# Shaping a minibinder against a Marinomonas DUF1330 protein

The target was a DUF1330 domain-containing protein from unclassified Marinomonas, possibly a single domain of it.

Target sequence: MEIPLPVFLLIEAVPDPEQTEALNRYLAKVPTVFQTYGAVTVASYDIASQLRSAKMNNSAQVQGEPVSRGIAVISFPDRESILALFNAPAYQALVPDRDLAFKQVAFYIGSEPL

Starting binder sequence: SEDLEIFQEFLELIGEGASDEEKKEVIEKLAEVNPEIAFKLYEMLENGASAWEYFHFYMQVDREINRRRQ

Co-folded model of the target and the binder:
């Protein structure tokens, strides 16, 4: 039996601390909507520091800079499921709150190398 | 799974700004199915956790519950 290869959605998100109500509304609904399309959490990270190449080049000692962001890896059955999620009315209804809640958000679709 | 569904219900209460009494009722419901998760949520509630923190814990639980024996 051939097992379908999963596809991954990588999410990097920087919350806006001045928009906690929008963040709360978005985070309340996202799990149910994602689950409808077969999402399974592979990894999640609450990121507290960052290394920047410009700072590393200009510093006698490398130090991490404080940041506040999340990174997650979510598996889906296929790329079509990810696209269906992002085009779904249920997800699109959350987009106004997402856009308020985050200073930055990036989504990447990838696969494991063979 | 029933415990993830109850946890999703808890997250919805967080998003609605529900009372602590309503949140504790859902935690007690979860305790009937998965007391370890429920105890952690209760601890988080008592410590004033943010929705961001609850969501990250949800993702950890989702990963654990959905892992598969291949």
């Amino acid at each position: 039996m051939e097992i379908p290869l999963p596809v991954f959605l990588l999410i990097e998100a920087v919350p806006d601390p001045e928009q906690t109500e929008a963040l709360n509304r978005y985070l309340a609904k996202v799990p149910t909507v994602f689950q409808t399309y077969g999402a399974v959490t592979v990894a999640s990270y609450d990121i507290a520091s960052q290394l920047r190449s410009a700072k590393m080049n200009n510093s006698a000692q490398v130090q991490g800079e404080p940041v506040s962001r999340g990174i997650a890896v979510i598996s889906f059955p296929d790329r079509e499921s990810i696209l269906a999620l992002f085009n779904a009315p249920a997800y699109q209804a959350l987009v106004p709150d997402r856009d308020l809640a985050f200073k930055q958000v990036a989504f990447y679709i990838g696969s494991e190398p063979l | 799974s029933e415990d993830l569904e109850i946890f999703q219900e808890f997250l919805e209460l967080i998003g609605e700004g529900a009372s602590d009494e309503e949140k504790k009722e859902v935690i007690e419901k979860l305790a009937e199915v998965n007391p370890e998760i429920a105890f952690k949520l209760y601890e988080m509630l008592e410590n004033g956790a943010s929705a961001w923190e609850y969501f990250h814990f949800y993702m950890q639980v989702d990963r654990e519950i959905n892992r598969r024996r291949q």

Every structure and outcome here came from computer prediction, not from measurement at the bench.

## Along helices 1 and 4

Let's begin with Gly15Ala and Arg68Ala, a variant that ranked lower than its parent, the starting design. The binder's Gly15, on helix 1, had only grazed the target's Asn24, Arg25 and Ala28, and alanine settled against Asn24. Position 68, on helix 4, had no lasting contact either way. These contacts did not explain the loss, and both edits were dropped.

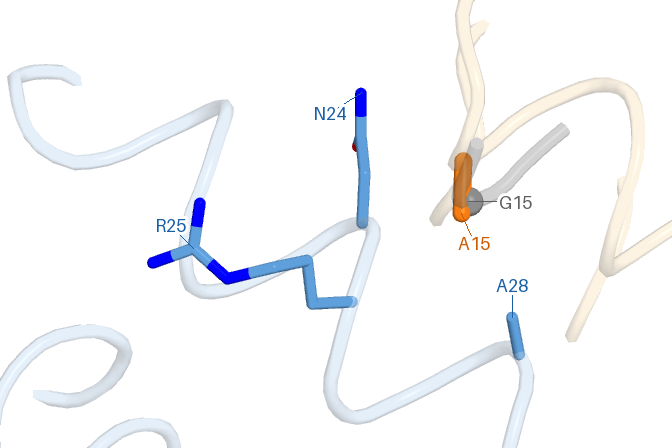
Gly15Ala beside the target's Asn24, Arg25 and Ala28, with the old side chain in gray, the new one in orange and target residues in blue. These views use one predicted model apiece and draw its polar contacts as dashes; the text goes by what most predictions agree on, which may be fewer bonds.

Met59Leu with Asn66His, both on helix 4, gave a predicted gain. Methionine had rested on the target's Thr41 and Ser44, and leucine kept Ser44. Histidine lay against the target's Val40, as asparagine had. Perhaps the less flexible leucine suited this strand surface, or the ring covered the valine better, but the two effects could not be separated. This variant became the parent.

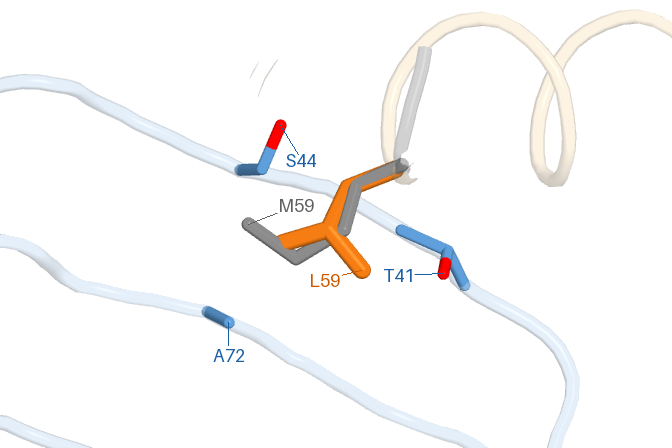
Met59Leu with the target's Thr41, Ser44 and Ala72.

Next came Gln8Pro and His56Met, which together ranked higher. On helix 1, glutamine's hydrogen bond to the target's Gln35 gave way to a proline ring nestled against the target's Pro31 and Thr32. Gln35 found new hydrogen-bond partners in the binder's Tyr58 and the backbone of its Leu4. On helix 4, histidine had touched only the target's Asp46, while the flexible methionine stretched across Ser44, Tyr45 and Asp46. Either patch might have supplied the gain, and both edits were carried forward.

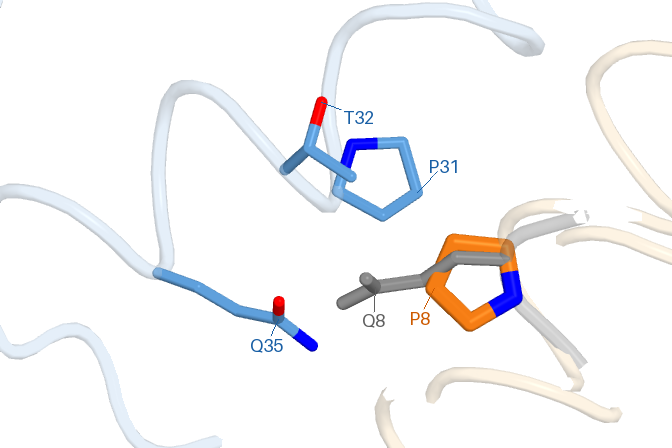
Gln8Pro with the target's Pro31, Thr32 and Gln35.

Pro8Asp combined with Arg63Glu ranked far lower. Aspartate held on to the target's Thr32 but left Pro31, a nonpolar ring with little to offer a charge. Glutamate, on helix 4, still lay on the target's Thr41 and Val42. The binder's Trp52 picked up the target's Phe102 but lost its hydrogen bond to Asp46, and the bond from the binder's Leu4 to Gln35 went too. Adding negative charge to face an acidic target may have hurt. The parent stayed.

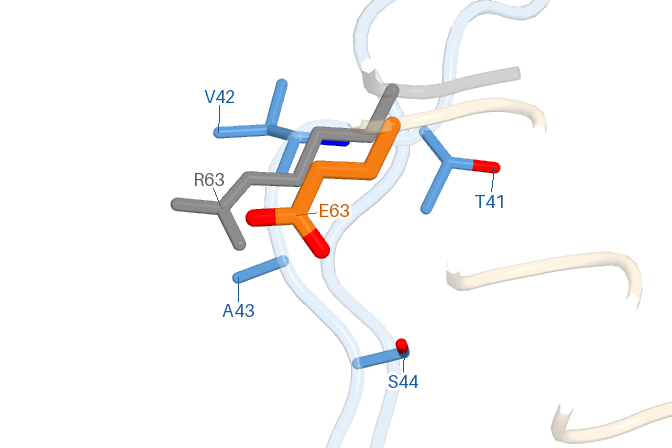
Arg63Glu with the target's Thr41, Val42, Ala43 and Ser44.

## The binder's periphery

Lys29Arg, on the binder's helix 2, left the ranking essentially unchanged. One positive side chain replaced another, and neither held a contact with the target. It was not kept.

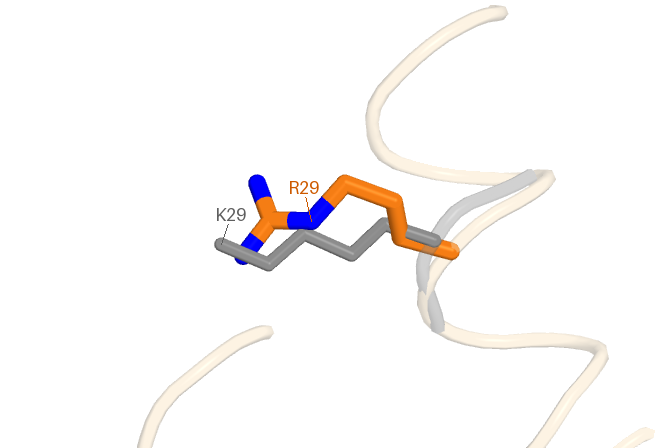
Lys29Arg, with no target residue near enough to draw.

Gln60Lys also ranked level with the parent and was set aside. Both side chains merely brushed the target's Ser44 from helix 4, presumably too lightly for the new charge to matter.

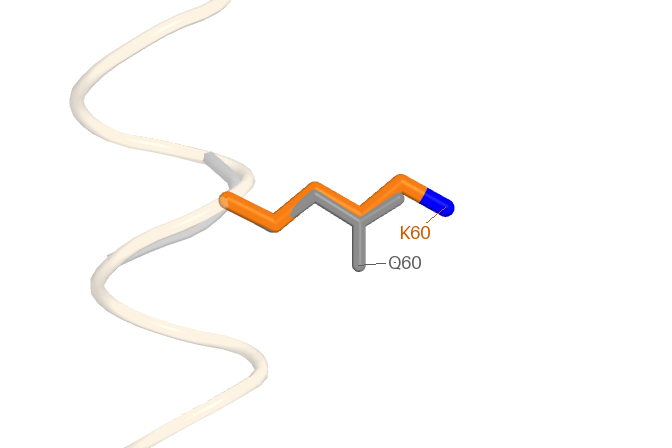
Gln60Lys, with no target residue within drawing range.

With Phe10Leu, the prediction hardly moved. Neither the ring nor the smaller leucine engaged the target from this spot on helix 1, and the parent retained its phenylalanine.

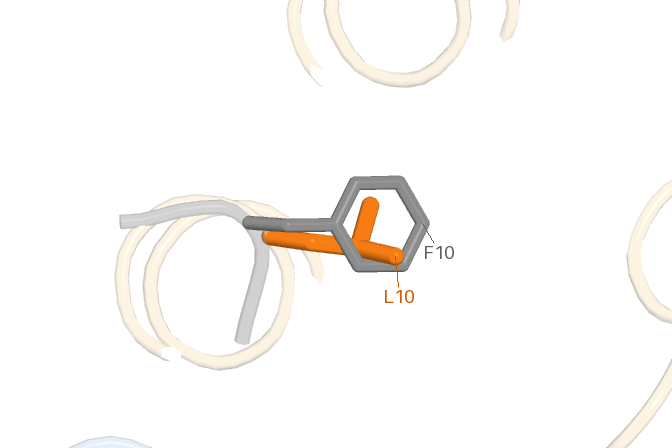
Phe10Leu, shown without target residues because none lay close by.

## Facing the target's helix and strands

Leu4His with Phe55Val brought a large predicted loss. The binder's Leu4 had hydrogen-bonded through its backbone to the target's Gln35, which histidine scarcely reached. Phe55, on helix 4, had spread over the target's Leu27, Val30 and Pro31, whereas valine touched only Leu27. The binder's Pro8 also came away from Pro31 and Thr32. Valine was probably too short for that hydrophobic patch, though the histidine could have shared the blame. Neither edit survived.

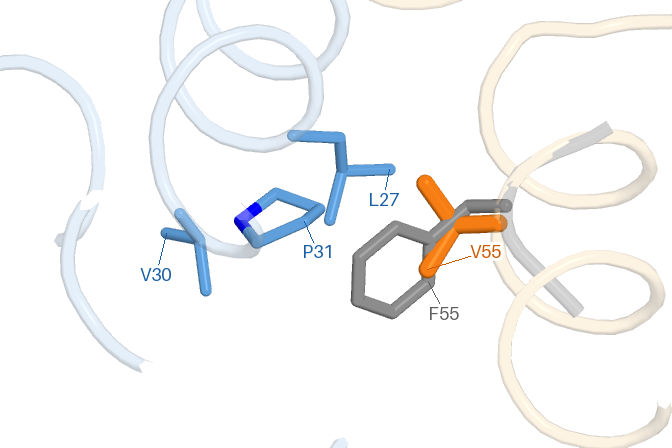
Phe55Val with the target's Leu27, Val30 and Pro31.

On its own, Arg63Pro ranked lower and was discarded. Arginine's long chain had lain along the target's Thr41 and Val42, and proline reached just Thr41. The binder's Met56 also slipped off the target's Ser44 and Tyr45. Proline lacks the backbone hydrogen that a helix needs this far along, so it may have distorted helix 4.

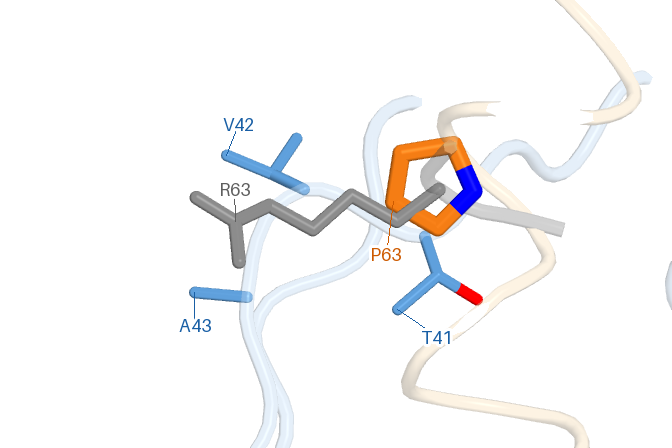
Arg63Pro with the target's Thr41, Val42 and Ala43.

Pairing Gly15Lys with Arg63Glu put the variant far below the parent, which remained in place. Unlike glycine, lysine pressed against the target's Asn24, Arg25 and Ala28, but it brought a positive charge close to the target's Lys29. Glutamate preserved arginine's contacts with the target's Thr41 and Val42, while the binder's Met56 lost Ser44 and Tyr45 and its Trp52 gained Phe102. Repulsion at position 15, the charge reversal at 63, or both could have outweighed the extra packing.

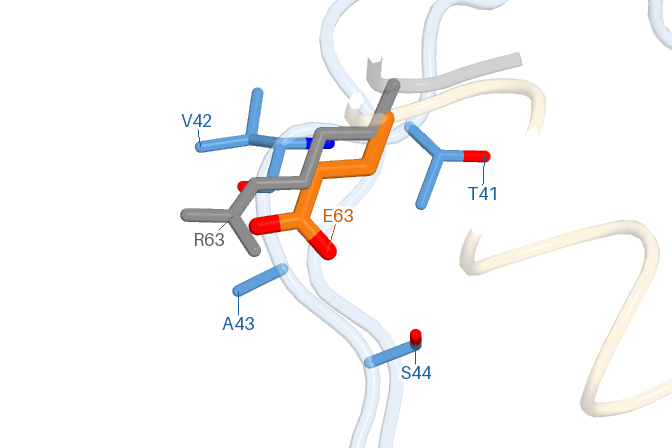
Arg63Glu beside the target's strand residues Thr41, Val42, Ala43 and Ser44.

For Met56Asn and His66Met, the result was a steep predicted loss. Methionine at 66 took over histidine's contact with the target's Val40. The short, polar asparagine at 56, however, gave up the whole stretch from the target's Ser44 to Asp46, and the binder's Trp52 lost its hydrogen bond to Asp46. That made position 56 the likelier cause, though it was not tested alone. Both edits were rejected.

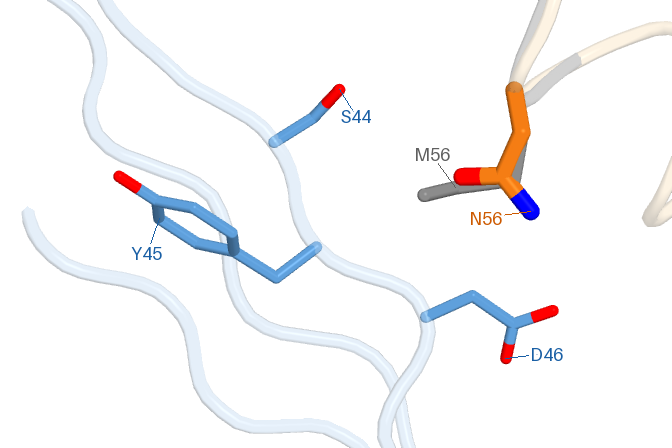
Met56Asn with the target's Ser44, Tyr45 and Asp46.

Asp62Asn, a small chemical step on helix 4, ranked lower and was not adopted. Like aspartate, asparagine sat against the target's Thr41 and hydrogen-bonded to its backbone and side chain. The binder's Met56 did leave the target's Ser44, but the contacts explained little. A charged carboxylate may simply have accepted those hydrogen bonds more strongly than a neutral amide.

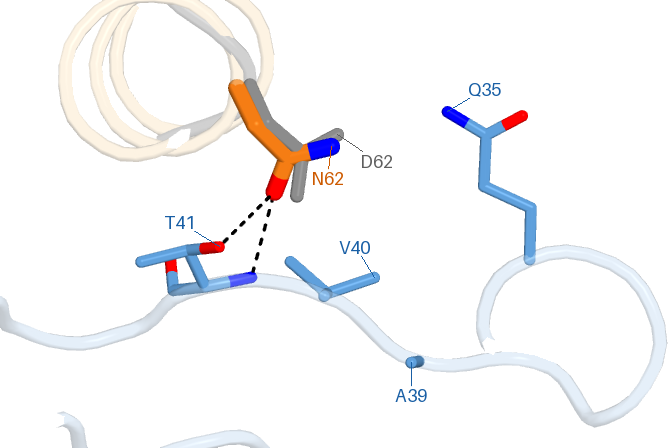
Asp62Asn with the target's Gln35, Ala39, Val40 and Thr41.

## The helix 1 flank

Glu12Trp produced a predicted loss, so the parent stood. Glutamate had formed a salt bridge with the target's Lys29, and tryptophan leaned on that lysine instead. Meanwhile, the binder's Phe55 lost touch with the target's Val30. The bulky ring may have nudged the neighboring hydrophobic patch out of place.

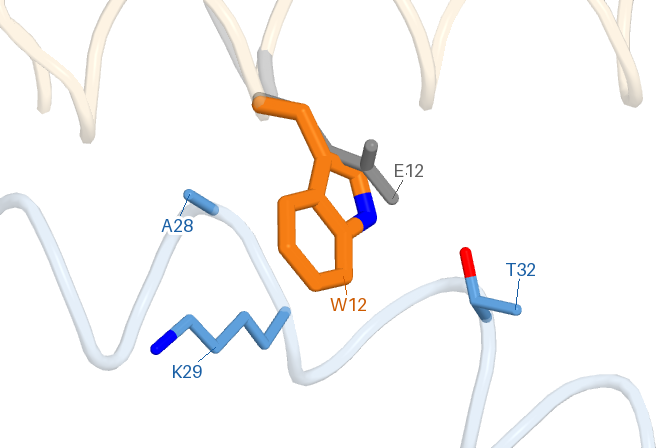
Glu12Trp with the target's Ala28, Lys29 and Thr32.

Leu4Tyr ranked far lower and was left behind. Tyrosine lay against the target's Gln35, but the backbone hydrogen bond to that residue disappeared, as did the contact between the binder's Met56 and the target's Ser44. Notice that the same bond had vanished with histidine here. A ring at this position may have shifted the start of helix 1 out of bonding position.

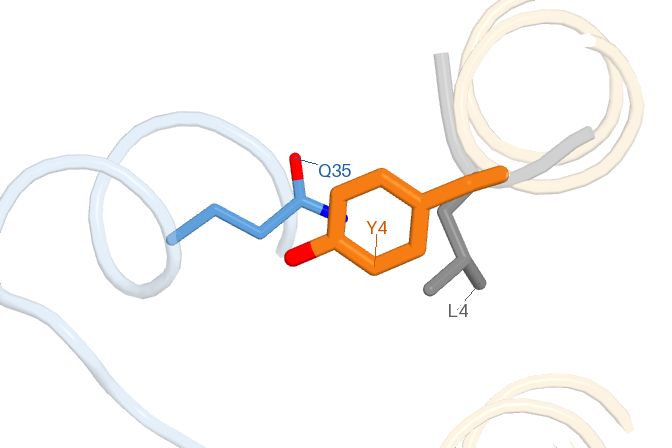
Leu4Tyr with the target's Gln35.

Glu12Gln made no clear difference to the ranking and was not retained. The salt bridge to the target's Lys29 was gone, and glutamine only skimmed the target's Ala28 and Thr32. So the bridge seemed dispensable, which pointed to bulk as tryptophan's problem. The binder's Met56 left the target's Ser44 here too, suggesting that this contact alone could not account for earlier losses.

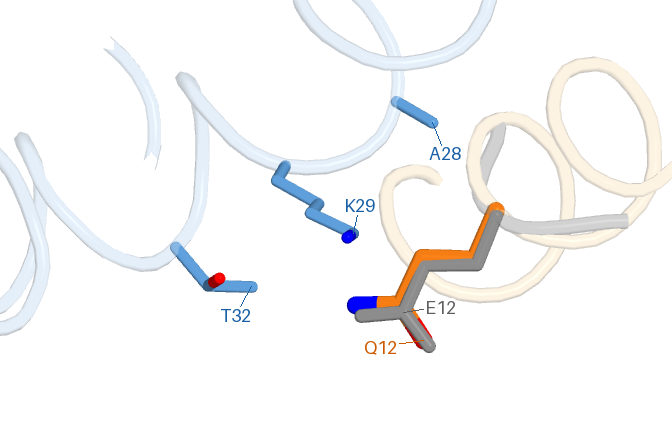
Glu12Gln with the target's Ala28, Lys29 and Thr32.

## The target-facing side of helix 4

Ala51Gly ranked higher than the parent. Alanine's methyl group had rested on the target's Asn24, whereas glycine only grazed Asn24 and Leu27. The binder's Ile14 now packed against Asn24. Glycine usually makes a helix less stable, but near the start of helix 4, removing the methyl may have let the two surfaces settle closer. This variant became the new parent.

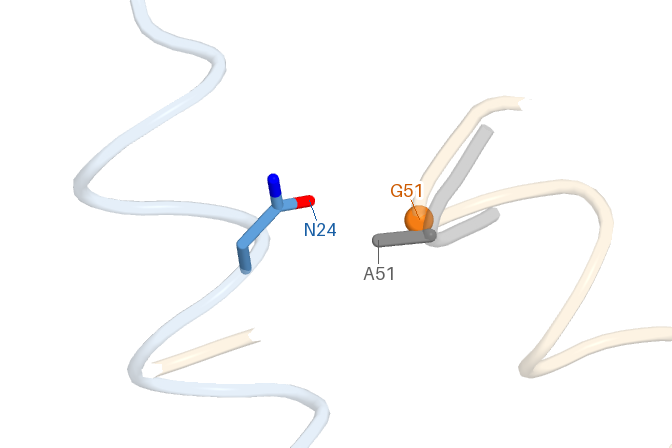
Ala51Gly with the target's Asn24.

Phe55Ile together with Leu59Ile ranked far lower and was abandoned. In the parent, Phe55 covered the target's Leu27, Val30 and Pro31, and Leu59 met its Thr41 and Ser44. The variant could not be placed reliably on the target, so there were no new contacts to interpret. Isoleucine branches close to the backbone and may have fitted poorly at either site.

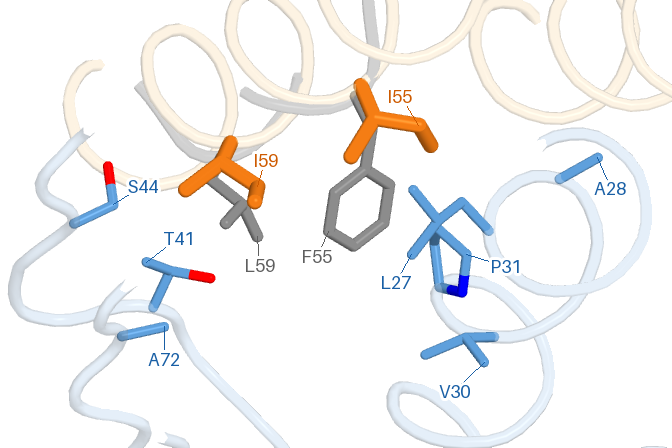
Phe55Ile and Leu59Ile with the target's Leu27, Ala28, Val30, Pro31, Thr41, Ser44 and Ala72.

A predicted loss followed from Phe55Leu with Arg63Glu, and the parent was kept. Leucine, like valine before it, held the target's Leu27 but missed Val30 and Pro31, and the binder's Pro8 also left Pro31. Glutamate still touched the target's Thr41 and Val42. New contacts from the binder's Leu11 to Leu27 and its Trp52 to Phe102 evidently did not compensate. Every variant with Glu63 ranked lower, but each carried a second edit, so its own cost remained uncertain.

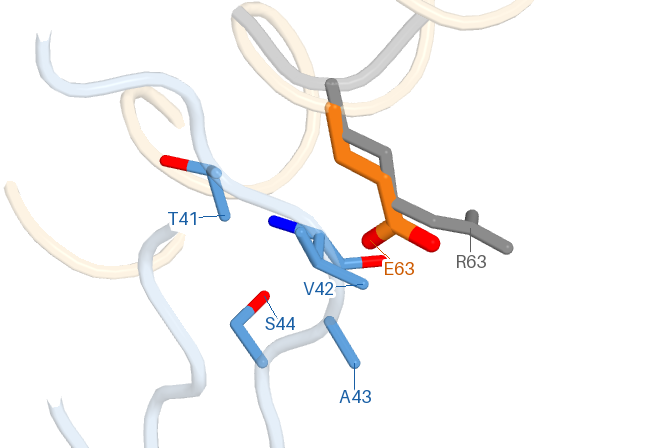
Arg63Glu next to the target's Thr41, Val42, Ala43 and Ser44.

Leu59Phe fell far below the parent and was not carried forward. Phenylalanine kept leucine's contacts with the target's Thr41 and Ser44 and reached on to Ala72 and Ile74, while the binder's Trp52 gained Phe102. Touching more of the target did not make a better design. The contacts left the reason open, though the rigid ring may have crowded a space suited to leucine.

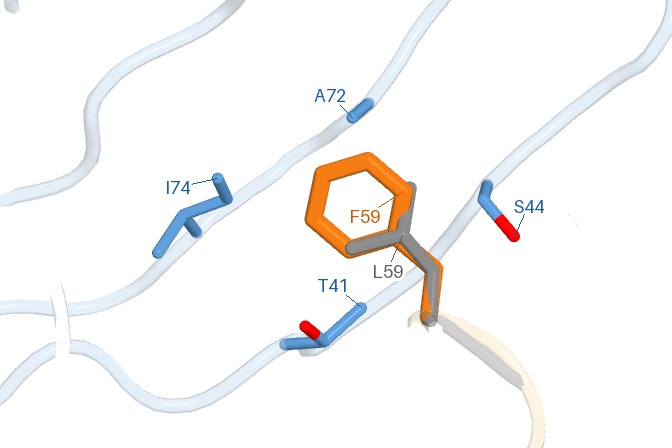
Leu59Phe with the target's Thr41, Ser44, Ala72 and Ile74.

## The whole interface

The best design was the Ala51Gly variant, which also carried Gln8Pro, His56Met, Met59Leu and Asn66His. It ranked far higher than the start, and its interface was predicted with confidence.

Final binder sequence: SEDLEIFPEFLELIGEGASDEEKKEVIEKLAEVNPEIAFKLYEMLENGASGWEYFMFYLQVDREIHRRRQ

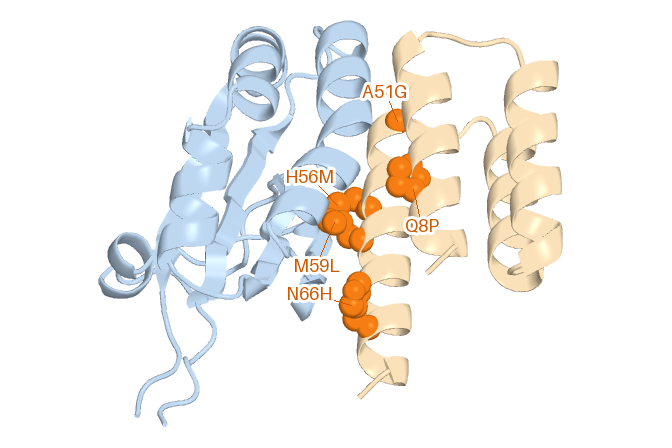
The final complex, with the target in pale blue, the binder in pale orange and side chains that differ from the start as orange spheres.

So what did this target want? The predictions favored an interface carried by the binder's helix 4, with an aromatic ring at 55 spanning the target's Leu27, Val30 and Pro31. The binder's Trp52, never varied, lay on the target's Pro15, Leu23 and Gly70 and hydrogen-bonded to Asp46. Along the target's strands, the favored binder residues were a long, flexible Met56 over Tyr45 and Asp46, a medium-sized Leu59 on Thr41 and Ser44, a charged Asp62 bonding to Thr41, a long Arg63 across Thr41 and Val42, and His66 on Val40.

Against the target's helix, the predictions favored a compact Pro8 on Pro31 and Thr32, with the binder's Tyr58 and Leu4 backbone both bonding to Gln35. They also preferred no side chain at 51, where glycine apparently let the binder's Ile14 reach the target's Asn24.

Single edits argued against large rings at binder positions 4, 12 and 59, a neutral amide at 62 and proline at 63. Paired edits argued more tentatively against shrinking 55 or 56, filling the space at 15, or putting a negative charge at 8 or 63. Throughout, the predictions appeared to reward side chains that fitted their space and left neighboring contacts intact.